Reshaping a minibinder for a Paenibacillus protein

The target is an alpha-2-macroglobulin RAP C-terminal domain-containing protein from Paenibacillus, and the sequence here may be just one domain of it. The site lies mainly along a helix near its N-terminus, where greasy, polar and acidic side chains sit close together.

Target sequence: MTYSQRLTHGNSSDIIYLEHQIGITEEELAKAEEERRGYESDLNKLKTSPAYHSNSATNVSNEQKWVDELNKLQSMIKDIRTRLKKLQEDLGELED

Starting binder, 73 residues: NPSPSERAEARRLRRELDRLLELLIREGDPYAGDIRDLIEEIAGSPSRMRIFVRTLARRRERMRRRRRARAAQ

Structure prediction before any mutation:
Amino acid sequence: MTYSQRLTHGNSSDIIYLEHQIGITEEELAKAEEERRGYESDLNKLKTSPAYHSNSATNVSNEQKWVDELNKLQSMIKDIRTRLKKLQEDLGELED
Amino acid sequence: NPSPSERAEARRLRRELDRLLELLIREGDPYAGDIRDLIEEIAGSPSRMRIFVRTLARRRERMRRRRRARAAQ
């Protein structure tokens, strides 16, 4: 792959590729954070609805599903942030 | 497989990338050749082109800031 080959050759011509990769990764982070905020809003609506208090067994199961998705999203967000930090560090080294 | 509207979007984004490249060349960007090469590589992907438009706009602003900072020293 031309892109992967350029990165593995690791010279100063990679600056523009790293800037583009940072942009891609920032977009991934923004989308993941938007999805997380959506799940947080949905969970809050569930927990504050009158039906939530009247059907506790079903609500515990549904709440656990939302918590599981939030944990997955938070782990993915952490991984994306780690990748972004590495890209920014690599770019800084090339721009010396 | 791209729809007619996706092709129109790609052409619009390509024109914007070409305009940004022209501005960067006029402003003395040392990596203009690399920028042209990447534009050609991603020209089939509206999503990648859209991201690169933002990237080049930010790069241009950063280069203008660096020039202003050097002139003030």

Nobody has measured binding here: every structure and outcome comes from a prediction model. Each design makes one or more swaps in the binder and is compared with the baseline, the best design so far.

1. Q: Arginine 48, in the binder's third helix, only grazes the target's His20. Is swapping it to glycine harmful or helpful? A: Helpful, the model predicts, so this becomes the baseline. Gly48 also just brushes His20, while the binder's Leu38 and Glu41 lose packing and a hydrogen bond, respectively, with the target's Tyr17. The contacts don't explain the gain, though shedding a long, charged side chain may ease crowding.

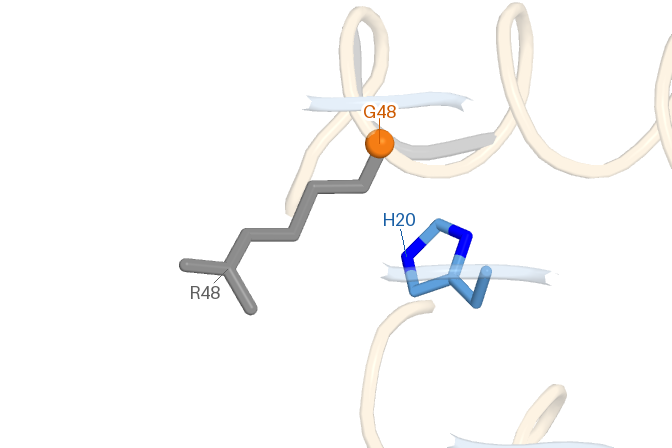
Arginine 48 to glycine beside the target's His20, with the old side chain in gray, the new one in orange and target residues in blue. Each close-up shows one of several predicted models, with close polar atoms joined by dashes; some don't hold up in repeat predictions, and the text doesn't count them.

2. Q: Aspartate 34, in the second helix, rests against the target's Ser13 and Ile16. What would you expect swapping it to alanine to do to binding? A: Probably nothing. The prediction is about level, and the baseline stays. Ala34 keeps Ile16 and trades Ser13 for Ser12, suggesting that the acidic group contributes little.

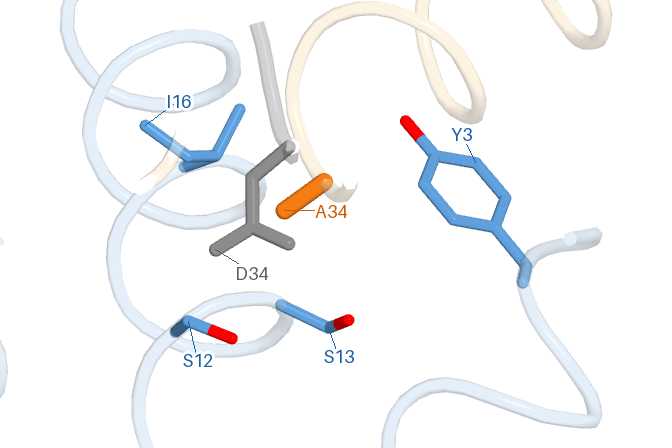
Aspartate 34 to alanine, with the target's Ser12, Ser13 and Ile16.

3. Q: This design swaps arginine 15 to alanine, aspartate 18 to glutamate, aspartate 34 to proline and phenylalanine 52 to leucine. The first two, in the first helix, have no lasting target contact. Asp34 meets the target's Ser13 and Ile16, and Phe52, in the third helix, lies against Ile16 and His20. Does the binder now attach better? A: No, it is predicted to attach far less well. Ala15 and Glu18 stay out of contact, Pro34 keeps only Ser13, and Leu52 hardly reaches His20, which the binder's Ile51 also loses. Thinner packing is a plausible cause, but no single swap can be blamed yet.

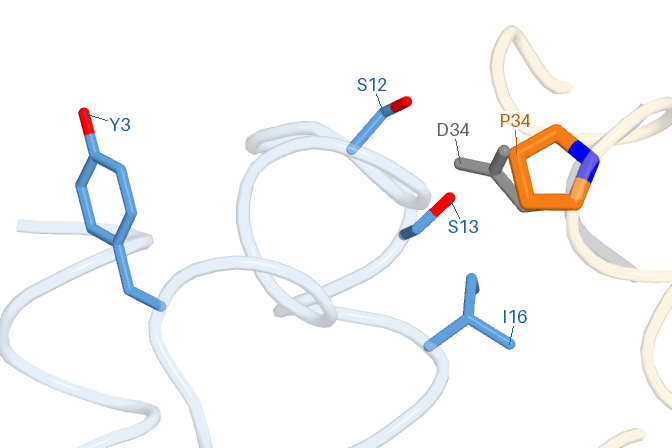
Aspartate 34 to proline, with the target's Ser12, Ser13 and Ile16.

4. Q: Arginine 59, in the third helix, leans on the target's Ile16 and forms a salt bridge with Glu19. With arginine 59 to tyrosine, does the binder hold on as well? A: No, its predicted hold is far weaker. Tyr59 settles against the target's Ser12, Ile15 and Ile16, and the binder shifts. Some contacts appear elsewhere, but its Tyr31 leaves Ile15 and Ile16, and its Asp34 leaves Ile16. A neutral ring cannot replace the salt bridge, and its bulk may displace neighbors.

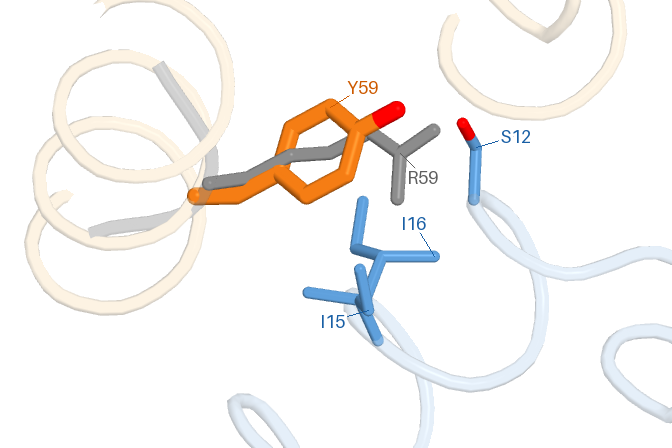
Arginine 59 to tyrosine near the target's Ser12, Ile15 and Ile16, with the old binder laid onto the new pose.

5. Q: Here the swaps are tyrosine 31 to aspartate, glutamate 41 to methionine, glycine 48 to proline and threonine 55 to valine. Tyr31, in a loop, covers the target's Ser12, Ile15 and Ile16. Glu41, in the second helix, touches Tyr3, while in the third Gly48 skims His20 and Thr55 meets Glu19. Would binding be better or worse? A: Far worse, by prediction. The model cannot place the binder with confidence, so there are no reliable contacts to interpret and no way to single out a swap.

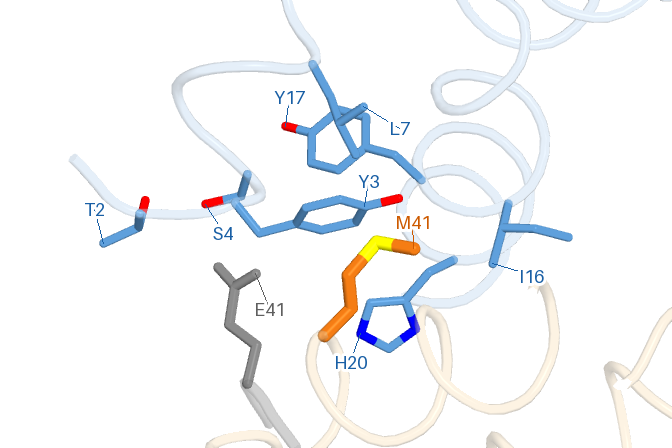
Glutamate 41 to methionine near the target's Tyr3, Tyr17 and His20, with the variant laid onto the earlier design's pose.

6. Q: Aspartate 34 to glutamate lengthens the side chain facing the target's Ser13 and Ile16. Is that beneficial, detrimental or neutral? A: Neutral, as modelled, so the baseline stands. Glu34 touches only Ile16. With alanine also tolerated, this position seems to need neither a precise length nor a charge.

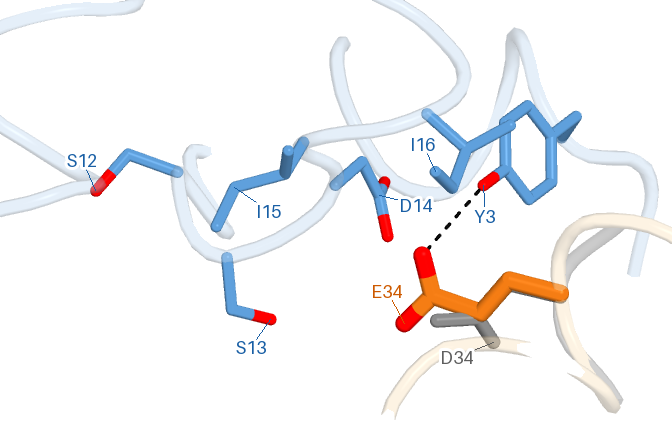
Aspartate 34 to glutamate, with the target's Ser13 and Ile16.

7. Q: Phenylalanine 52 spans the target's Ile16 and His20. Is swapping it to alanine harmful or helpful? A: Very harmful, according to the prediction. Ala52 makes no lasting contact, the binder's Ile51 loses His20, and its Arg59 loses Ile16. New contacts with the target's Ile22 and Glu95 don't compensate. Removing the ring probably leaves a hollow in the middle of the interface.

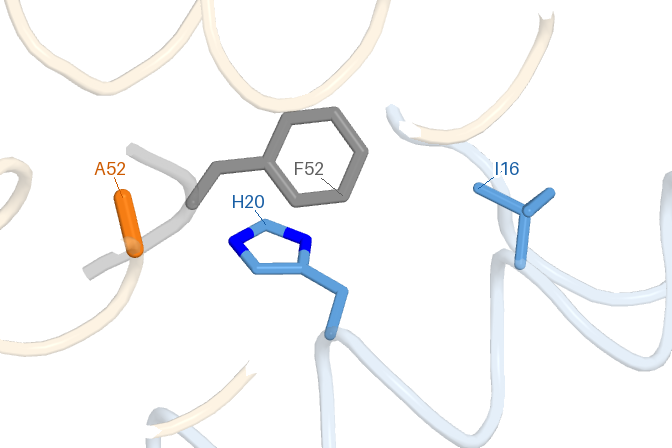
Phenylalanine 52 to alanine, with the target's Ile16 and His20.

8. Q: What would you expect from phenylalanine 52 to leucine alone, at that same spot against the target's Ile16 and His20? A: Much weaker predicted binding. Leu52 scarcely reaches His20, while the binder's Leu38 loses Ile16 and its Ile51 loses His20. Being hydrophobic is apparently not enough, and the ring's reach and flat face seem to matter. This swap alone could account for the drop in design 3.

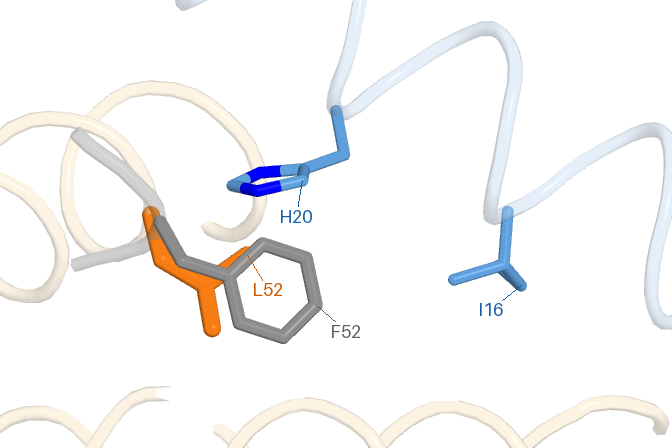
Phenylalanine 52 to leucine, with the target's Ile16 and His20.

9. Q: Isoleucine 51, in the third helix, nestles among the target's His20, Gly23, Ile24 and Glu27. After isoleucine 51 to methionine, does the binder attach better? A: No, the model has it attaching far less well. Met51 keeps only Ile24. The binder's Arg54 loses its hydrogen bond to the Gly23 backbone, and its Arg58 loses a salt bridge with Glu26. The shallow dip at a glycine likely suits a compact, branched side chain better than a long, flexible one.

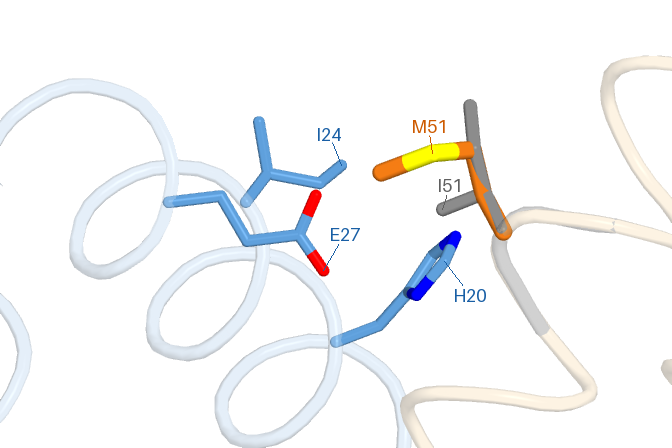
Isoleucine 51 to methionine near the target's His20, Ile24 and Glu27, with the old binder laid onto the new pose.

10. Q: Isoleucine 51 to asparagine puts a polar group in that patch of the target's His20, Gly23, Ile24 and Glu27. Does the binder hold on as well? A: No, it is predicted to hold less well, though the drop is smaller than with methionine. Asn51 still touches His20, Gly23 and Ile24, and hydrogen bonds to the His20 side chain and the backbone of His20 and Ile24. Those bonds may not repay the cost of stripping water from an amide and giving up greasy packing.

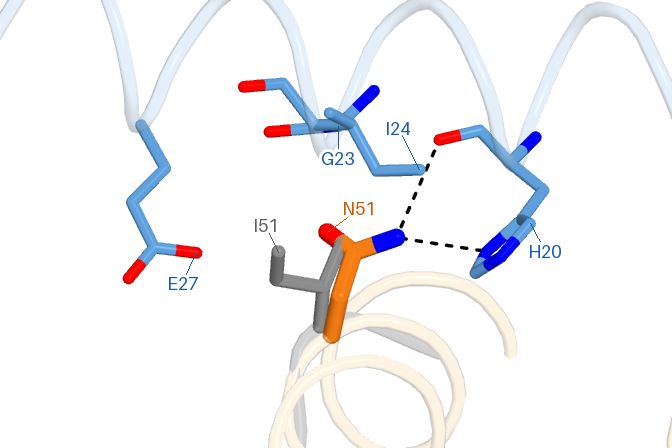
Isoleucine 51 to asparagine, with the target's His20, Gly23, Ile24 and Glu27.

11. Q: Arginine 59 lies on the target's Ile16 and pairs with Glu19. Would binding be better or worse after arginine 59 to histidine? A: Worse, the model suggests. His59 touches and hydrogen bonds to Glu19, but the salt bridge and the Ile16 contact are gone. Shorter and mostly uncharged, histidine seems to do only part of arginine's job. Like tyrosine, it points to a need for positive charge with reach.

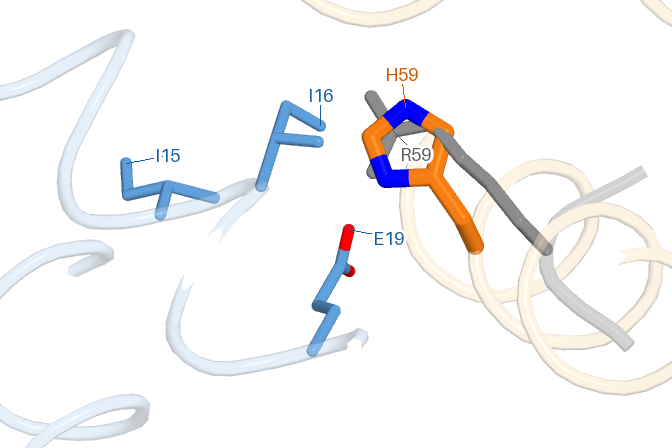
Arginine 59 to histidine, with the target's Ile15, Ile16 and Glu19.

12. Q: This design combines aspartate 34 to asparagine, aspartate 37 to glutamate, phenylalanine 52 to asparagine and arginine 58 to glutamine. Asp34 meets the target's Ser13 and Ile16, nearby Asp37 has no persistent contact, Phe52 covers Ile16 and His20, and Arg58, in the third helix, pairs with Glu26. Beneficial, detrimental or neutral? A: Strongly detrimental in the prediction, with no trustworthy placement of the binder. Losing Phe52 is the natural suspect, given the earlier swaps there, but the others may contribute.

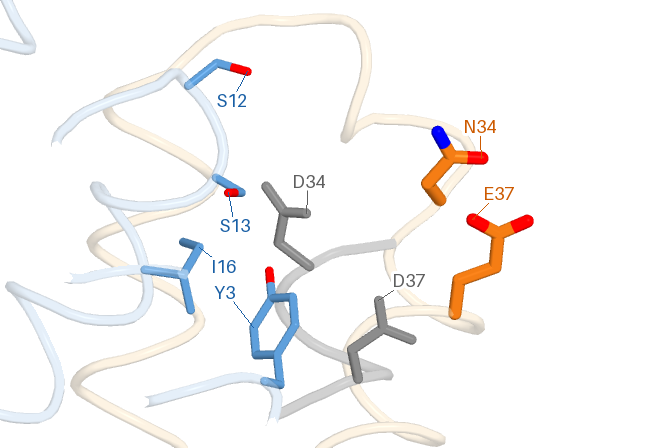
Aspartate 34 to asparagine and aspartate 37 to glutamate near the target's Ser13 and Ile16, with the variant laid onto the earlier design's pose.

13. Q: Take tyrosine 31 to histidine, isoleucine 35 to valine, leucine 38 to tyrosine and arginine 54 to lysine. Tyr31 covers the target's Ser12, Ile15 and Ile16. In the second helix, Ile35 touches Ile16, and Leu38 touches Ile16 and His20. Arg54 bonds to the Gly23 backbone and pairs with Glu27. Is the set harmful or helpful? A: Neither, going by the model, and the baseline stays. Tyr38 adds packing on Tyr17 and a hydrogen bond to His20, which also bonds to the binder's Gly48 backbone. Val35 retains Ile16, but His31 keeps only Ser12, Lys54 keeps only the salt bridge, and Asp34 loses Ile16. Gains and losses may cancel.

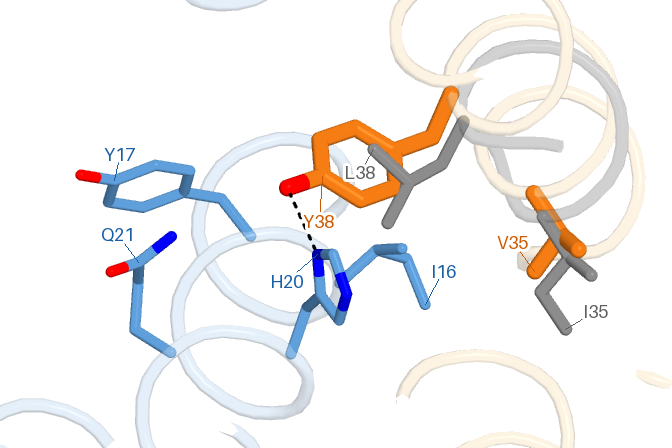
Leucine 38 to tyrosine and isoleucine 35 to valine, with the target's Ile16, Tyr17 and His20.

14. Q: Now take tyrosine 31 to alanine, aspartate 34 to alanine, leucine 38 to tyrosine and arginine 54 to lysine. The old residues span the target's helix, with Tyr31 and Asp34 around Ser12 to Ile16, Leu38 on Ile16 and His20, and Arg54 at Gly23 and Glu27. What would you expect this to do to binding? A: Probably strengthen it. The prediction improves, and all four swaps enter the baseline. Ala31 touches Ile16, Ala34 fits against His9, Ser12 and Ser13, and Lys54 only grazes Glu27. Tyr38 packs against Ile16, Tyr17 and His20, and both it and the Gly48 backbone hydrogen bond to His20. Small residues at 31 and 34 may let the binder settle closer, but no swap earns the credit alone: Ala34 was neutral by itself, and Tyr38 and Lys54 were in the neutral design 13.

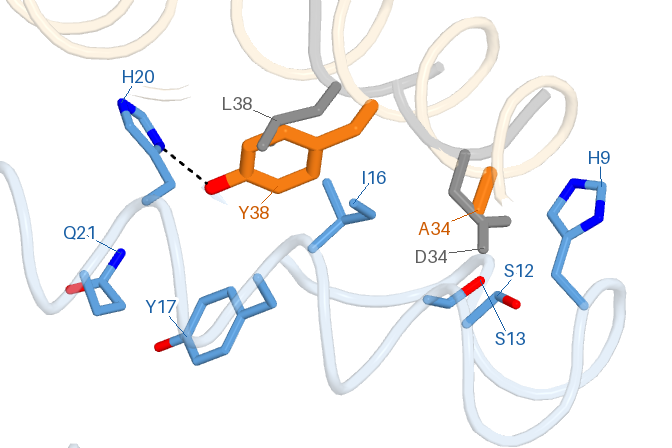
Leucine 38 to tyrosine and aspartate 34 to alanine, with the target's His9, Ser12, Ser13, Ile16, Tyr17 and His20.

15. Q: Threonine 55 sits against the target's Glu19. After threonine 55 to leucine, does the binder attach better? A: No, predicted attachment is far poorer. Leu55 still touches Glu19, but the binder moves, its Ala31 leaving Ile16 and its Ala34 leaving Ser12 and Ser13. A new salt bridge from Arg59 to the target's Glu95 doesn't make up for it. The larger, greasy side chain may act as a wedge.

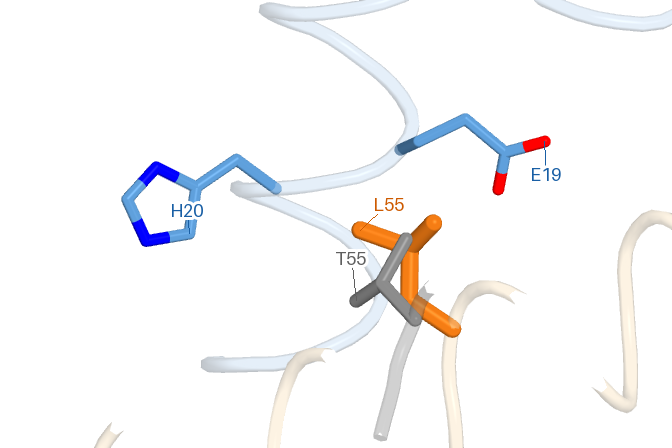
Threonine 55 to leucine, with the target's Glu19 and His20.

16. Q: This design swaps asparagine 1 to serine, alanine 31 to aspartate, glycine 48 to proline and isoleucine 51 to valine. Asn1, at the binder's tip, has no lasting contact. Ala31 touches the target's Ile16, the Gly48 backbone bonds to His20, and Ile51 sits among His20, Gly23, Ile24 and Glu27. Does it hold on as well? A: Yes, about as well in the model, so the baseline is kept. Ser1 stays free, Asp31 retains Ile16 and adds a hydrogen bond to Ser12, and Pro48 preserves the backbone bond. Val51 keeps all of isoleucine's partners, consistent with a preference for a compact, branched shape.

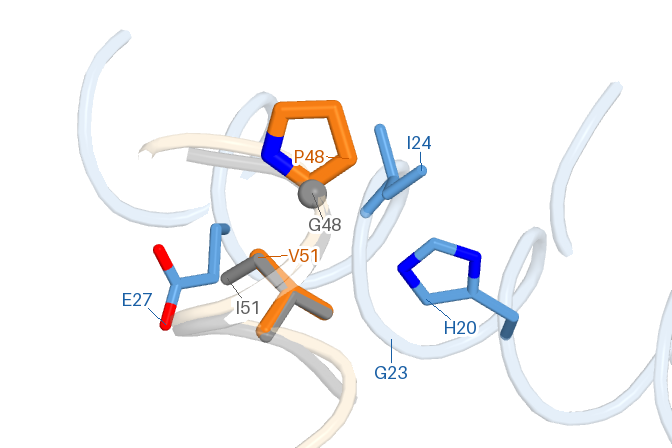
Isoleucine 51 to valine and glycine 48 to proline, with the target's His20, Gly23, Ile24 and Glu27.

The best overall is design 14, which carries Ala31, Ala34, Tyr38, Gly48 and Lys54. It is predicted to bind better than the start, with a confidently modelled interface.

Final binder: NPSPSERAEARRLRRELDRLLELLIREGDPAAGAIRDYIEEIAGSPSGMRIFVKTLARRRERMRRRRRARAAQ

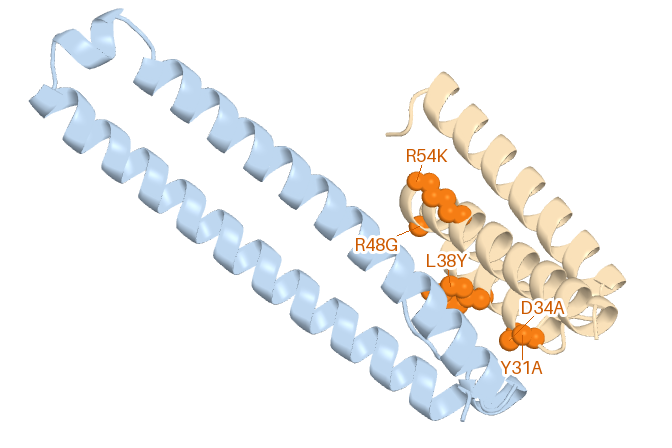
The whole final complex, with the target in pale blue, the binder in pale orange and side chains that differ from the start as orange spheres.

So what does this target want? The predictions favor close packing around its Ile16 and His20, with a phenylalanine ring at binder position 52 and a compact, branched hydrophobic residue at 51, over Gly23 and Ile24. They favor arginine at 59 to reach both Ile16 and Glu19. The binder's Arg62, Arg58 and Arg50 also pair with the target's Glu19, Glu26 and Glu27, respectively, though none was tested alone.

Around that core, the predictions favor glycine over arginine at 48 and threonine over leucine at 55. Tyrosine at 38, hydrogen bonding to His20, is favored as part of a set with alanines at 31 and 34 and lysine at 54, and positions 31 and 34 look fairly forgiving. The swaps to avoid, by these predictions, are those that shrink 52, make 51 long or polar, put greasy bulk at 55, or trade the charge at 59 for a ring.